# Interface mutations in a minibinder against a DUF3783 protein

The target was a DUF3783 domain-containing protein from Eubacteriales, and the sequence used may represent only one of its domains.

Target sequence: MKARIKKTKEMVLCYHKGNEQLLCLLEKLHVPCQIISDSDLEKTISICLQEREGEQTKSQVEIPEPFLLFSGISQKRFDEILNLLRPDFPKLMKAVVTQHNQNWTVVQLYRELCREQKNFGVHQR

Starting minibinder, 66 residues: QEELFYKFIKLLEDGQYYSVFRPMVQDSKLPPEEKERFMNLFNEAMRKGDIEKAKKVLKEFFKKIQ

The two are predicted to dock like this:
């Protein structure tokens, strides 16, 4: 019998850049977590969420920092994650997957995050 | 929609605003001048670090598209 894996409604996509503390925190919450690697950067977010095996795809852009993408996370779970992250990862880049950005590539989403951060100078502190 | 608004508010409170507003405004059915108004108001609030004003802009936007 095949499990209903494609109906998973909660997922955190994690680009950890080798930050083991971040991974450990996410595991403590028992959050469904999928790792995004450098080979996934040119994939769309929706493809990453379908969990296809990480075929290496060369990217022209490196992302220099870790970030999290939240898909389908309940309000309660979202609050728990933010509260856990705040003490140790106050500047961690975070975004919510929406119908408006799910067809963007991971690189495209990160570029938009950077553009928003640049426009909001106080955020960099 | 309401859960999405909640998450955007929480991200703004956490000093995060990533991918919250611009794509939603661009994809909306609002007239072009309203899209420009929302973007200007939101960007100005964020530029000043005025999170409360940014929340108000976001709330008004969600109200208008729904």
């Amino acid at each position: 019998m095949k499990a209903r894996i494609k109906k998973t409604k909660e997922m955190v996509l994690c680009y950890h850049k080798g930050n083991e503390q971040l991974l450990c925190l996410l595991e403590k919450l028992h959050v469904p977590c999928q790792i995004i690697s450098d080979s996934d950067l040119e994939k769309t977010i929706s493809i990453c969420l379908q969990e296809r095996e990480g075929e290496q795809t060369k990217s022209q852009v490196e992302i220099p920092e870790p970030f999290l993408l939240f898909s389908g996370i309940s309000q309660k779970r979202f609050d728990e994650i933010l509260n856990l992250l705040r003490p140790d990862f106050p500047k961690l880049m975070k975004a919510v997957v929406t119908q408006h950005n799910q067809n963007w590539t991971v690189v495209q989403l990160y570029r938009e995050l950077c553009r928003e951060q640049k426009n909001f100078g106080v955020h960099q502190r | 929609q309401e859960e999405l608004f909640y998450k955007f508010i929480k991200l703004l409170e956490d000093g995060q605003y990533y991918s919250v507003f611009r794509p939603m405004v661009q994809d909306s059915k609002l007239p072009p001048e309203e899209k420009e108004r929302f973007m200007n108001l939101f960007n100005e609030a964020m530029r000043k670090g005025d999170i409360e004003k940014a929340k108000k802009v976001l709330k008004e936007f969600f109200k208008k598209i729904q």

The site spanned a helical face of the target around F78 and D79, a strand bearing K94 and V96, a loop containing H100, and a stretch running from E112 to F120. The binder met it with helix 1, the following loop, helix 2 and part of helix 3. All structures and effects reported here came from computation, and none was measured in the laboratory. Each candidate was compared with the parent sequence, the best design up to that point, and every mutation was in the binder.

## Helices 1 and 2 and their connecting loop

The first candidate combined F8→W and R22→L. In helix 1, F8 had only grazed target V96 and T98, while R22 in helix 2 had formed a salt bridge with target E112 and rested against the like-charged target R115. The pair was predicted to impair binding and was dropped. No reliable pose emerged. Leucine could not have preserved the salt bridge, but the bulkier tryptophan may also have contributed.

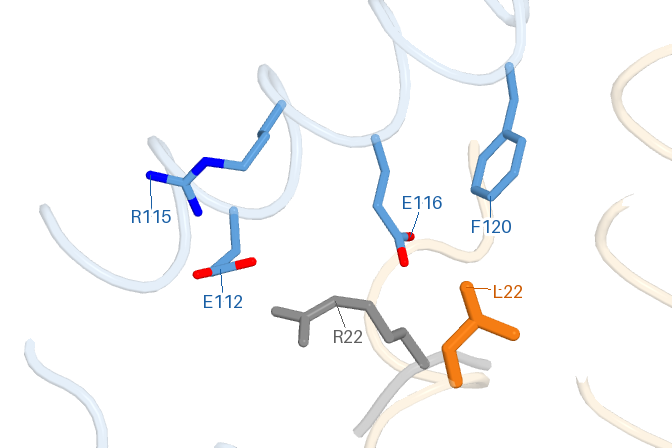
R22→L near target E112, R115, E116 and F120, with the old side chain in gray, the new one in orange and target residues in blue. The close-ups each come from a single predicted structure, whose polar contacts are dashed; the discussion ignores those that don't recur across predictions.

Q16→L was next paired with R22→N. Loop residue Q16 had lain against target K94, and R22 had paired with target E112. Affinity was expected to fall, so the parent sequence stood. The complex again could not be modelled with confidence. Removal of the arginine's charge was a plausible cause, though it could not be separated from the loop mutation.

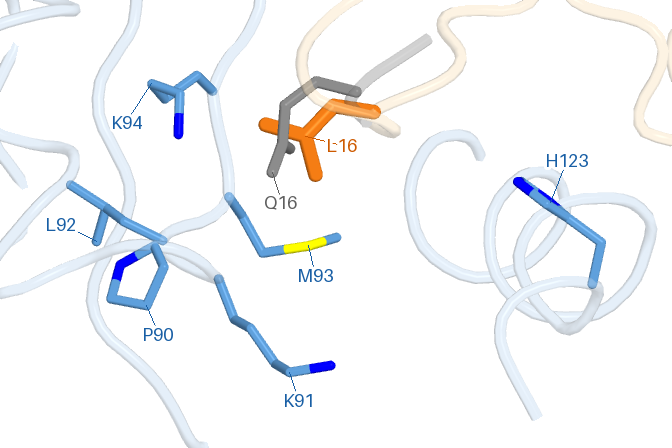
Q16→L beside the target segment from P90 to K94.

E3→T altered a helix 1 residue that leaned on target Q75. Predicted binding was essentially unchanged, and the mutation was not kept. Threonine made the same contact, suggesting that neither the length nor the charge of glutamate mattered much here.

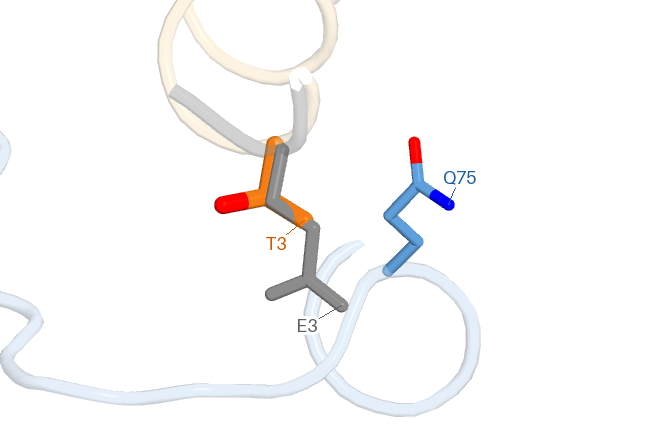
E3→T next to target Q75.

## Helices 2 and 3 by the target's E112–F120 stretch

F42→Y added a hydroxyl to a helix 3 residue that had no consistent contact with the target. It was predicted to improve binding and entered the parent sequence. Y42 itself only brushed target E116, but binder V20 now met target L109, and binder M46 and R47 formed main-chain hydrogen bonds with target G121. The benefit may therefore have been indirect, through better seating of helix 3.

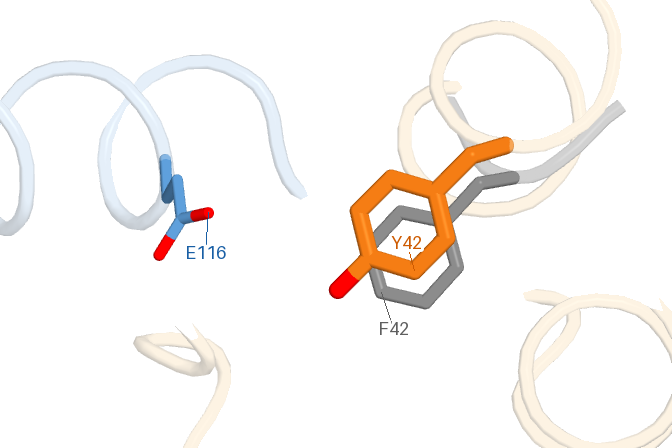
F42→Y near target E116.

R22→M replaced, on its own, the arginine that bridged to target E112. This candidate was expected to reduce affinity and was discarded. M22 found no lasting partner, and binder Y17 lost contact with target F120. Methionine is long and flexible like arginine but uncharged, so the salt bridge appeared to be worth more than any repulsion from target R115.

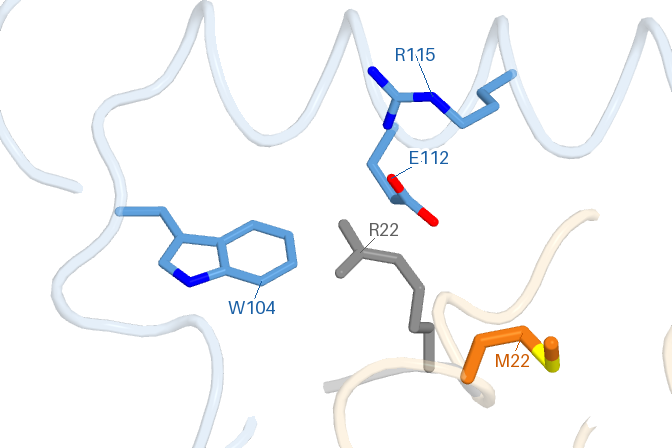
R22→M among target W104, E112 and R115.

## The binder loop and its flanking helices

Q16→P removed a glutamine that, in the current parent sequence, touched target K94 and hydrogen-bonded to the backbone of target P90. An enhancement of affinity was expected, and proline was carried forward. P16 sat against target K91 and L92. Binder F8 and L11 gained packing with target T98 and V96, respectively, and binder D14 gained a salt bridge to target K94. Proline restricts the backbone and may have held the loop in a shape that suited these neighbours.

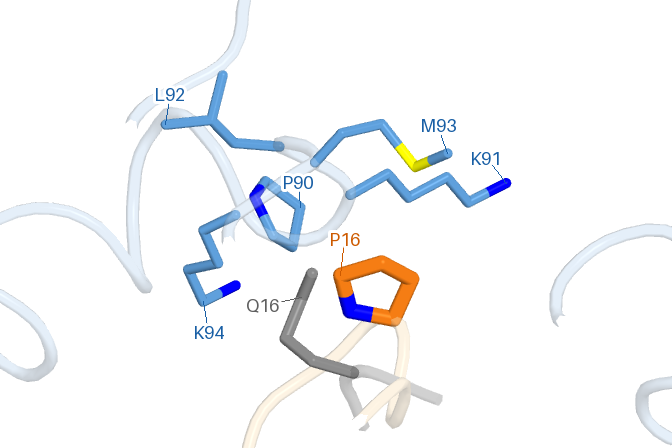
Q16→P alongside target P90, K91, L92, M93 and K94.

K10→Y and Y17→H were introduced together. K10 in helix 1 had contacted target F78 and L82 and formed a salt bridge with target D79, while Y17 in the loop had rested on target F120. The combination was predicted to impair binding severely and was rejected. Y10 kept the packing without the charge pair, H17 scarcely reached target E116 and Q117, and binder Y6 lost its hold on target Q75 and D79. Either the missing salt bridge or the missing aromatic contact could have been responsible.

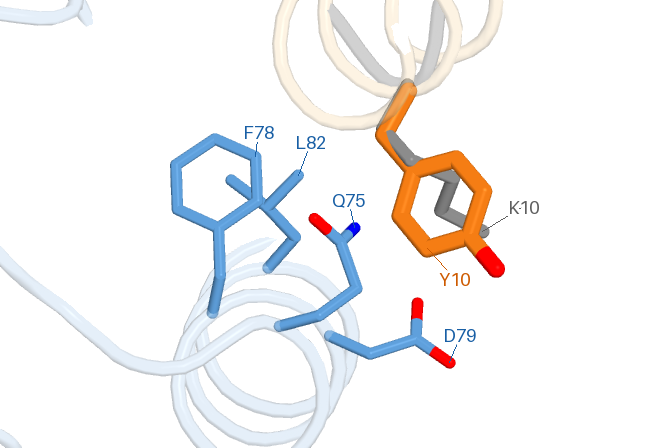
K10→Y facing target Q75, F78, D79 and L82.

Another candidate joined Y18→Q with G49→L. Loop residue Y18 had spread across target M93, L113, E116, Q117 and F120, whereas G49, in the loop after helix 3, had lightly touched target F120, G121 and Q124. Expected affinity declined, and neither mutation was retained. Q18 contacted only target M93 and L113, hydrogen-bonding to the latter's backbone. L49 added little, and binder R47 lost its packing and main-chain bond with target V122. Leucine may have disturbed a turn suited to glycine, although its effect was not isolated.

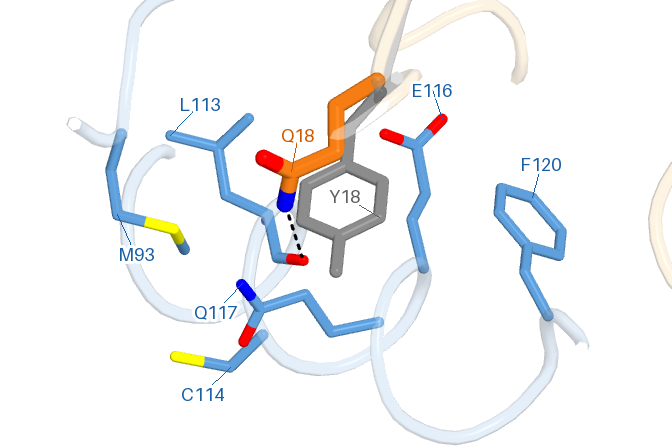
Y18→Q among target M93, L113, E116, Q117 and F120.

D27→G deleted a helix 2 side chain that had packed against and hydrogen-bonded to target H100. The mutation was predicted to improve binding and was adopted. G27 made only marginal contact with that histidine, so the contacts did not explain the gain. One possibility was that holding a charged aspartate at the interface had cost more than its hydrogen bond returned.

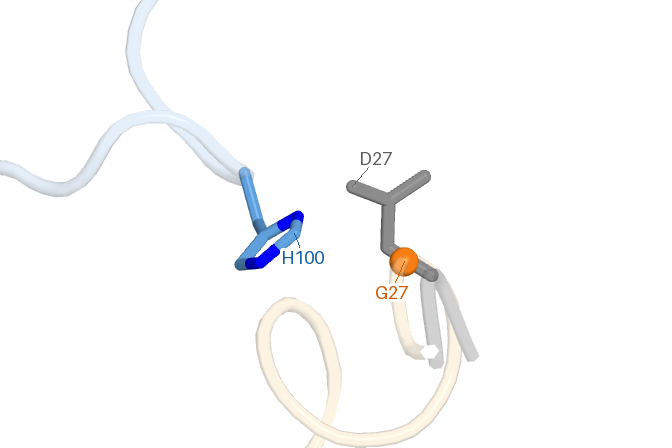
D27→G next to target H100.

Y18→E was then combined with G27→L, changing both the tyrosine that covered target M93, L113 and their neighbours and the glycine that skirted target H100. A large reduction in affinity was expected, and the parent sequence was kept. No dependable pose was obtained. Glutamate could have been repelled by target E116, or leucine could have crowded target H100.

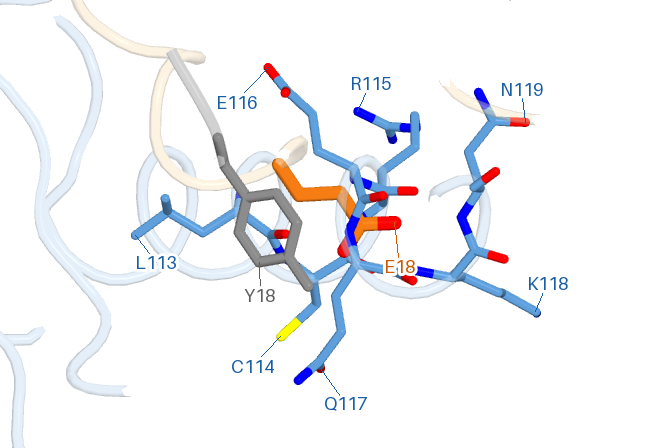
Y18→E, overlaid on the pose of the parent sequence, near target L113, E116 and Q117.

Y17→M exchanged the loop's aromatic partner for target F120 for a flexible side chain. By prediction it impaired binding sharply, and it was set aside. M17 lay against target K94 instead. Binder V20 gained contact with target L109, but binder L11, G15 and P16 lost interactions with target V96, K94 and L92, respectively. Consistent with the earlier histidine candidate, tyrosine seemed to anchor the loop on target F120.

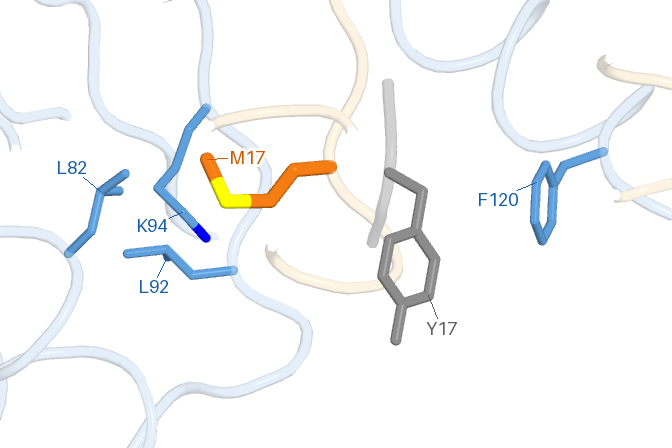
Y17→M with target L82, L92, K94 and F120.

P16→L replaced the proline that sat on target K91 and L92. This substitution was expected to reduce affinity greatly and was not carried forward. L16 shifted to target K94. Although binder Y18 gained a hydrogen bond to target Q117, binder F8 lost target T98, and binder L11 lost target K94 and V96. Helix 1 thus gave up packing it had acquired with proline, which pointed to backbone shape, more than hydrophobicity, as the requirement at position 16.

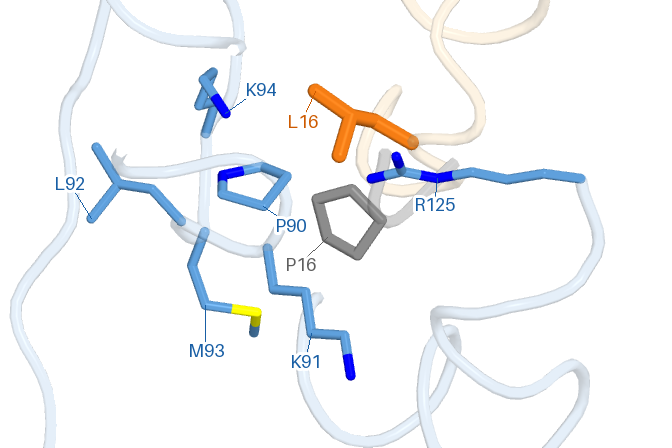
P16→L beside target residues P90 to K94.

## Contacts around target E116

V20→G was tested with M46→L. Loop residue V20 had touched target E112 and L113 and bonded through its backbone to target E116. M46 in helix 3 had packed against target F120 and shared a main-chain hydrogen bond with target G121. The candidate was predicted to impair binding and was abandoned. G20 only skimmed target N101 and E116, while L46 kept target F120 but lost the main-chain bond. Binder L11 gained target A95, but binder P16 lost target L92, and binder Y18 lost target Q117 and F120. The lost hydrogen bonds were a plausible cause, with neither mutation clearly responsible.

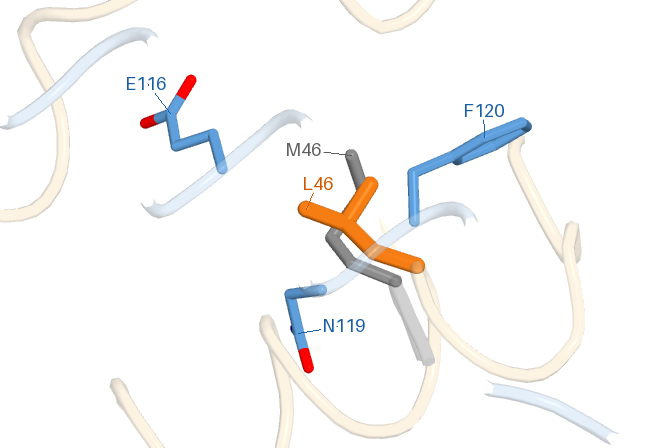
M46→L near target E116, N119 and F120.

Y18→S was paired with V20→G, shrinking two loop residues that had together covered target M93, E112, L113, E116, Q117 and F120. This pair was expected to enhance affinity, and both mutations joined the parent sequence. S18 contacted target L113 and E116, and G20 kept the backbone bond to target E116. Binder P16 moved from target L92 to M93 and Q117, and binder G27 gained a backbone bond to target H100. Binder D14 and N43 lost contacts with target L82 and N119, respectively. The trimmed loop may have let proline occupy space vacated by tyrosine. Because V20→G had fared differently alongside M46→L, the gain could be assigned only to the pair.

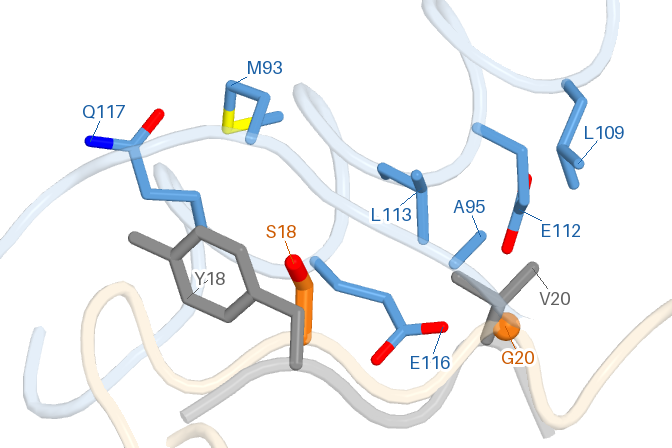
Y18→S and V20→G among target M93, L109, E112, L113, E116 and Q117.

P23→T changed a helix 2 residue that lay against target N101 and W104. It had no appreciable effect on predicted binding, and proline stayed. T23 retained only target W104. Binder S18 and S19 gained interactions with target Q117 and E116, respectively, while binder F21 lost its backbone bond to target E116 and binder R22 packed less against target E112. These shifts apparently cancelled out.

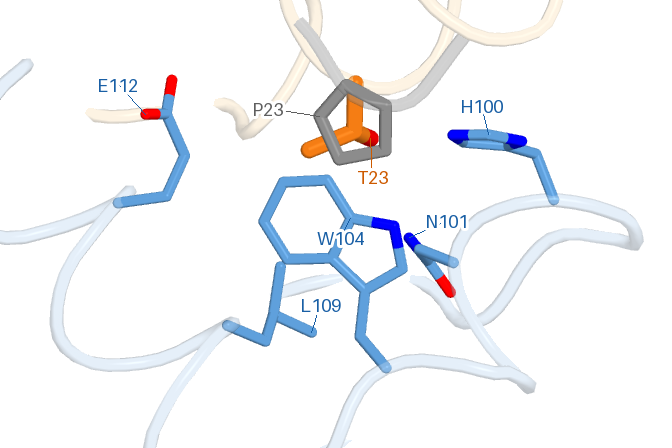
P23→T near target N101 and W104.

R22→Y was combined with Y42→H. R22 had maintained its salt bridge to target E112, and Y42 by now packed against and hydrogen-bonded to target E116. Binding was predicted to be strongly impaired, and the candidate was dropped. Y22 contacted target R115, E116 and N119, hydrogen-bonding to the last, while H42 lay on target F120. A few contacts appeared elsewhere, but binder L11 lost target V96, and binder D14 and G15 lost interactions with target K94. The new contacts probably could not make up for losing both side-chain links to the target's glutamates.

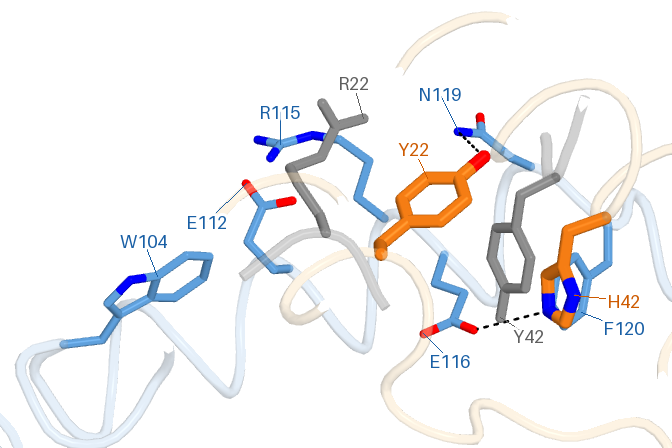
R22→Y and Y42→H around target E112, R115, E116, N119 and F120.

## The assembled interface

The best design carried Q16→P, Y18→S, V20→G, D27→G and F42→Y. Its interface was modelled with confidence, and it was predicted to bind far better than the starting design.

Final sequence: QEELFYKFIKLLEDGPYSSGFRPMVQGSKLPPEEKERFMNLYNEAMRKGDIEKAKKVLKEFFKKIQ

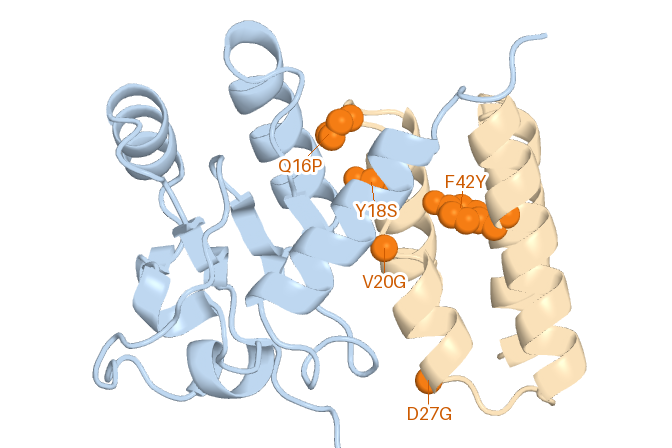
The whole final complex, with the target in pale blue, the binder in pale orange and side chains that differ from the start as orange spheres.

## What the predictions favored

In the final model, helix 1 laid binder K7, K10 and L11 against target F78 and binder Y6 against target D79, while binder D14 formed salt bridges with target R86 and K94. Target E116 was a hub, taking hydrogen bonds from the backbones of binder residues 19 to 21 and from binder Y42. Binder Y17, M46 and I51 gathered around target F120, and the main chain of binder residues 46 and 47 paired with target G121 to H123.

Single mutations gave the clearest preferences for the binder: a rigid proline at 16, an aromatic tyrosine at 17, a positively charged arginine at 22 opposite target E112, glycine over aspartate at 27, and tyrosine over phenylalanine at 42. Small residues at 18 and 20 were favored as a pair, and positions 3 and 23 tolerated threonine. The predictions argued against removing the charge at 22, placing leucine at 16 or giving up the tyrosine at 17. With less certainty, since they were tested only in combinations, they also disfavored tryptophan at 8, tyrosine at 10, glutamine or glutamate at 18, histidine at 42, and leucine at 27, 46 or 49.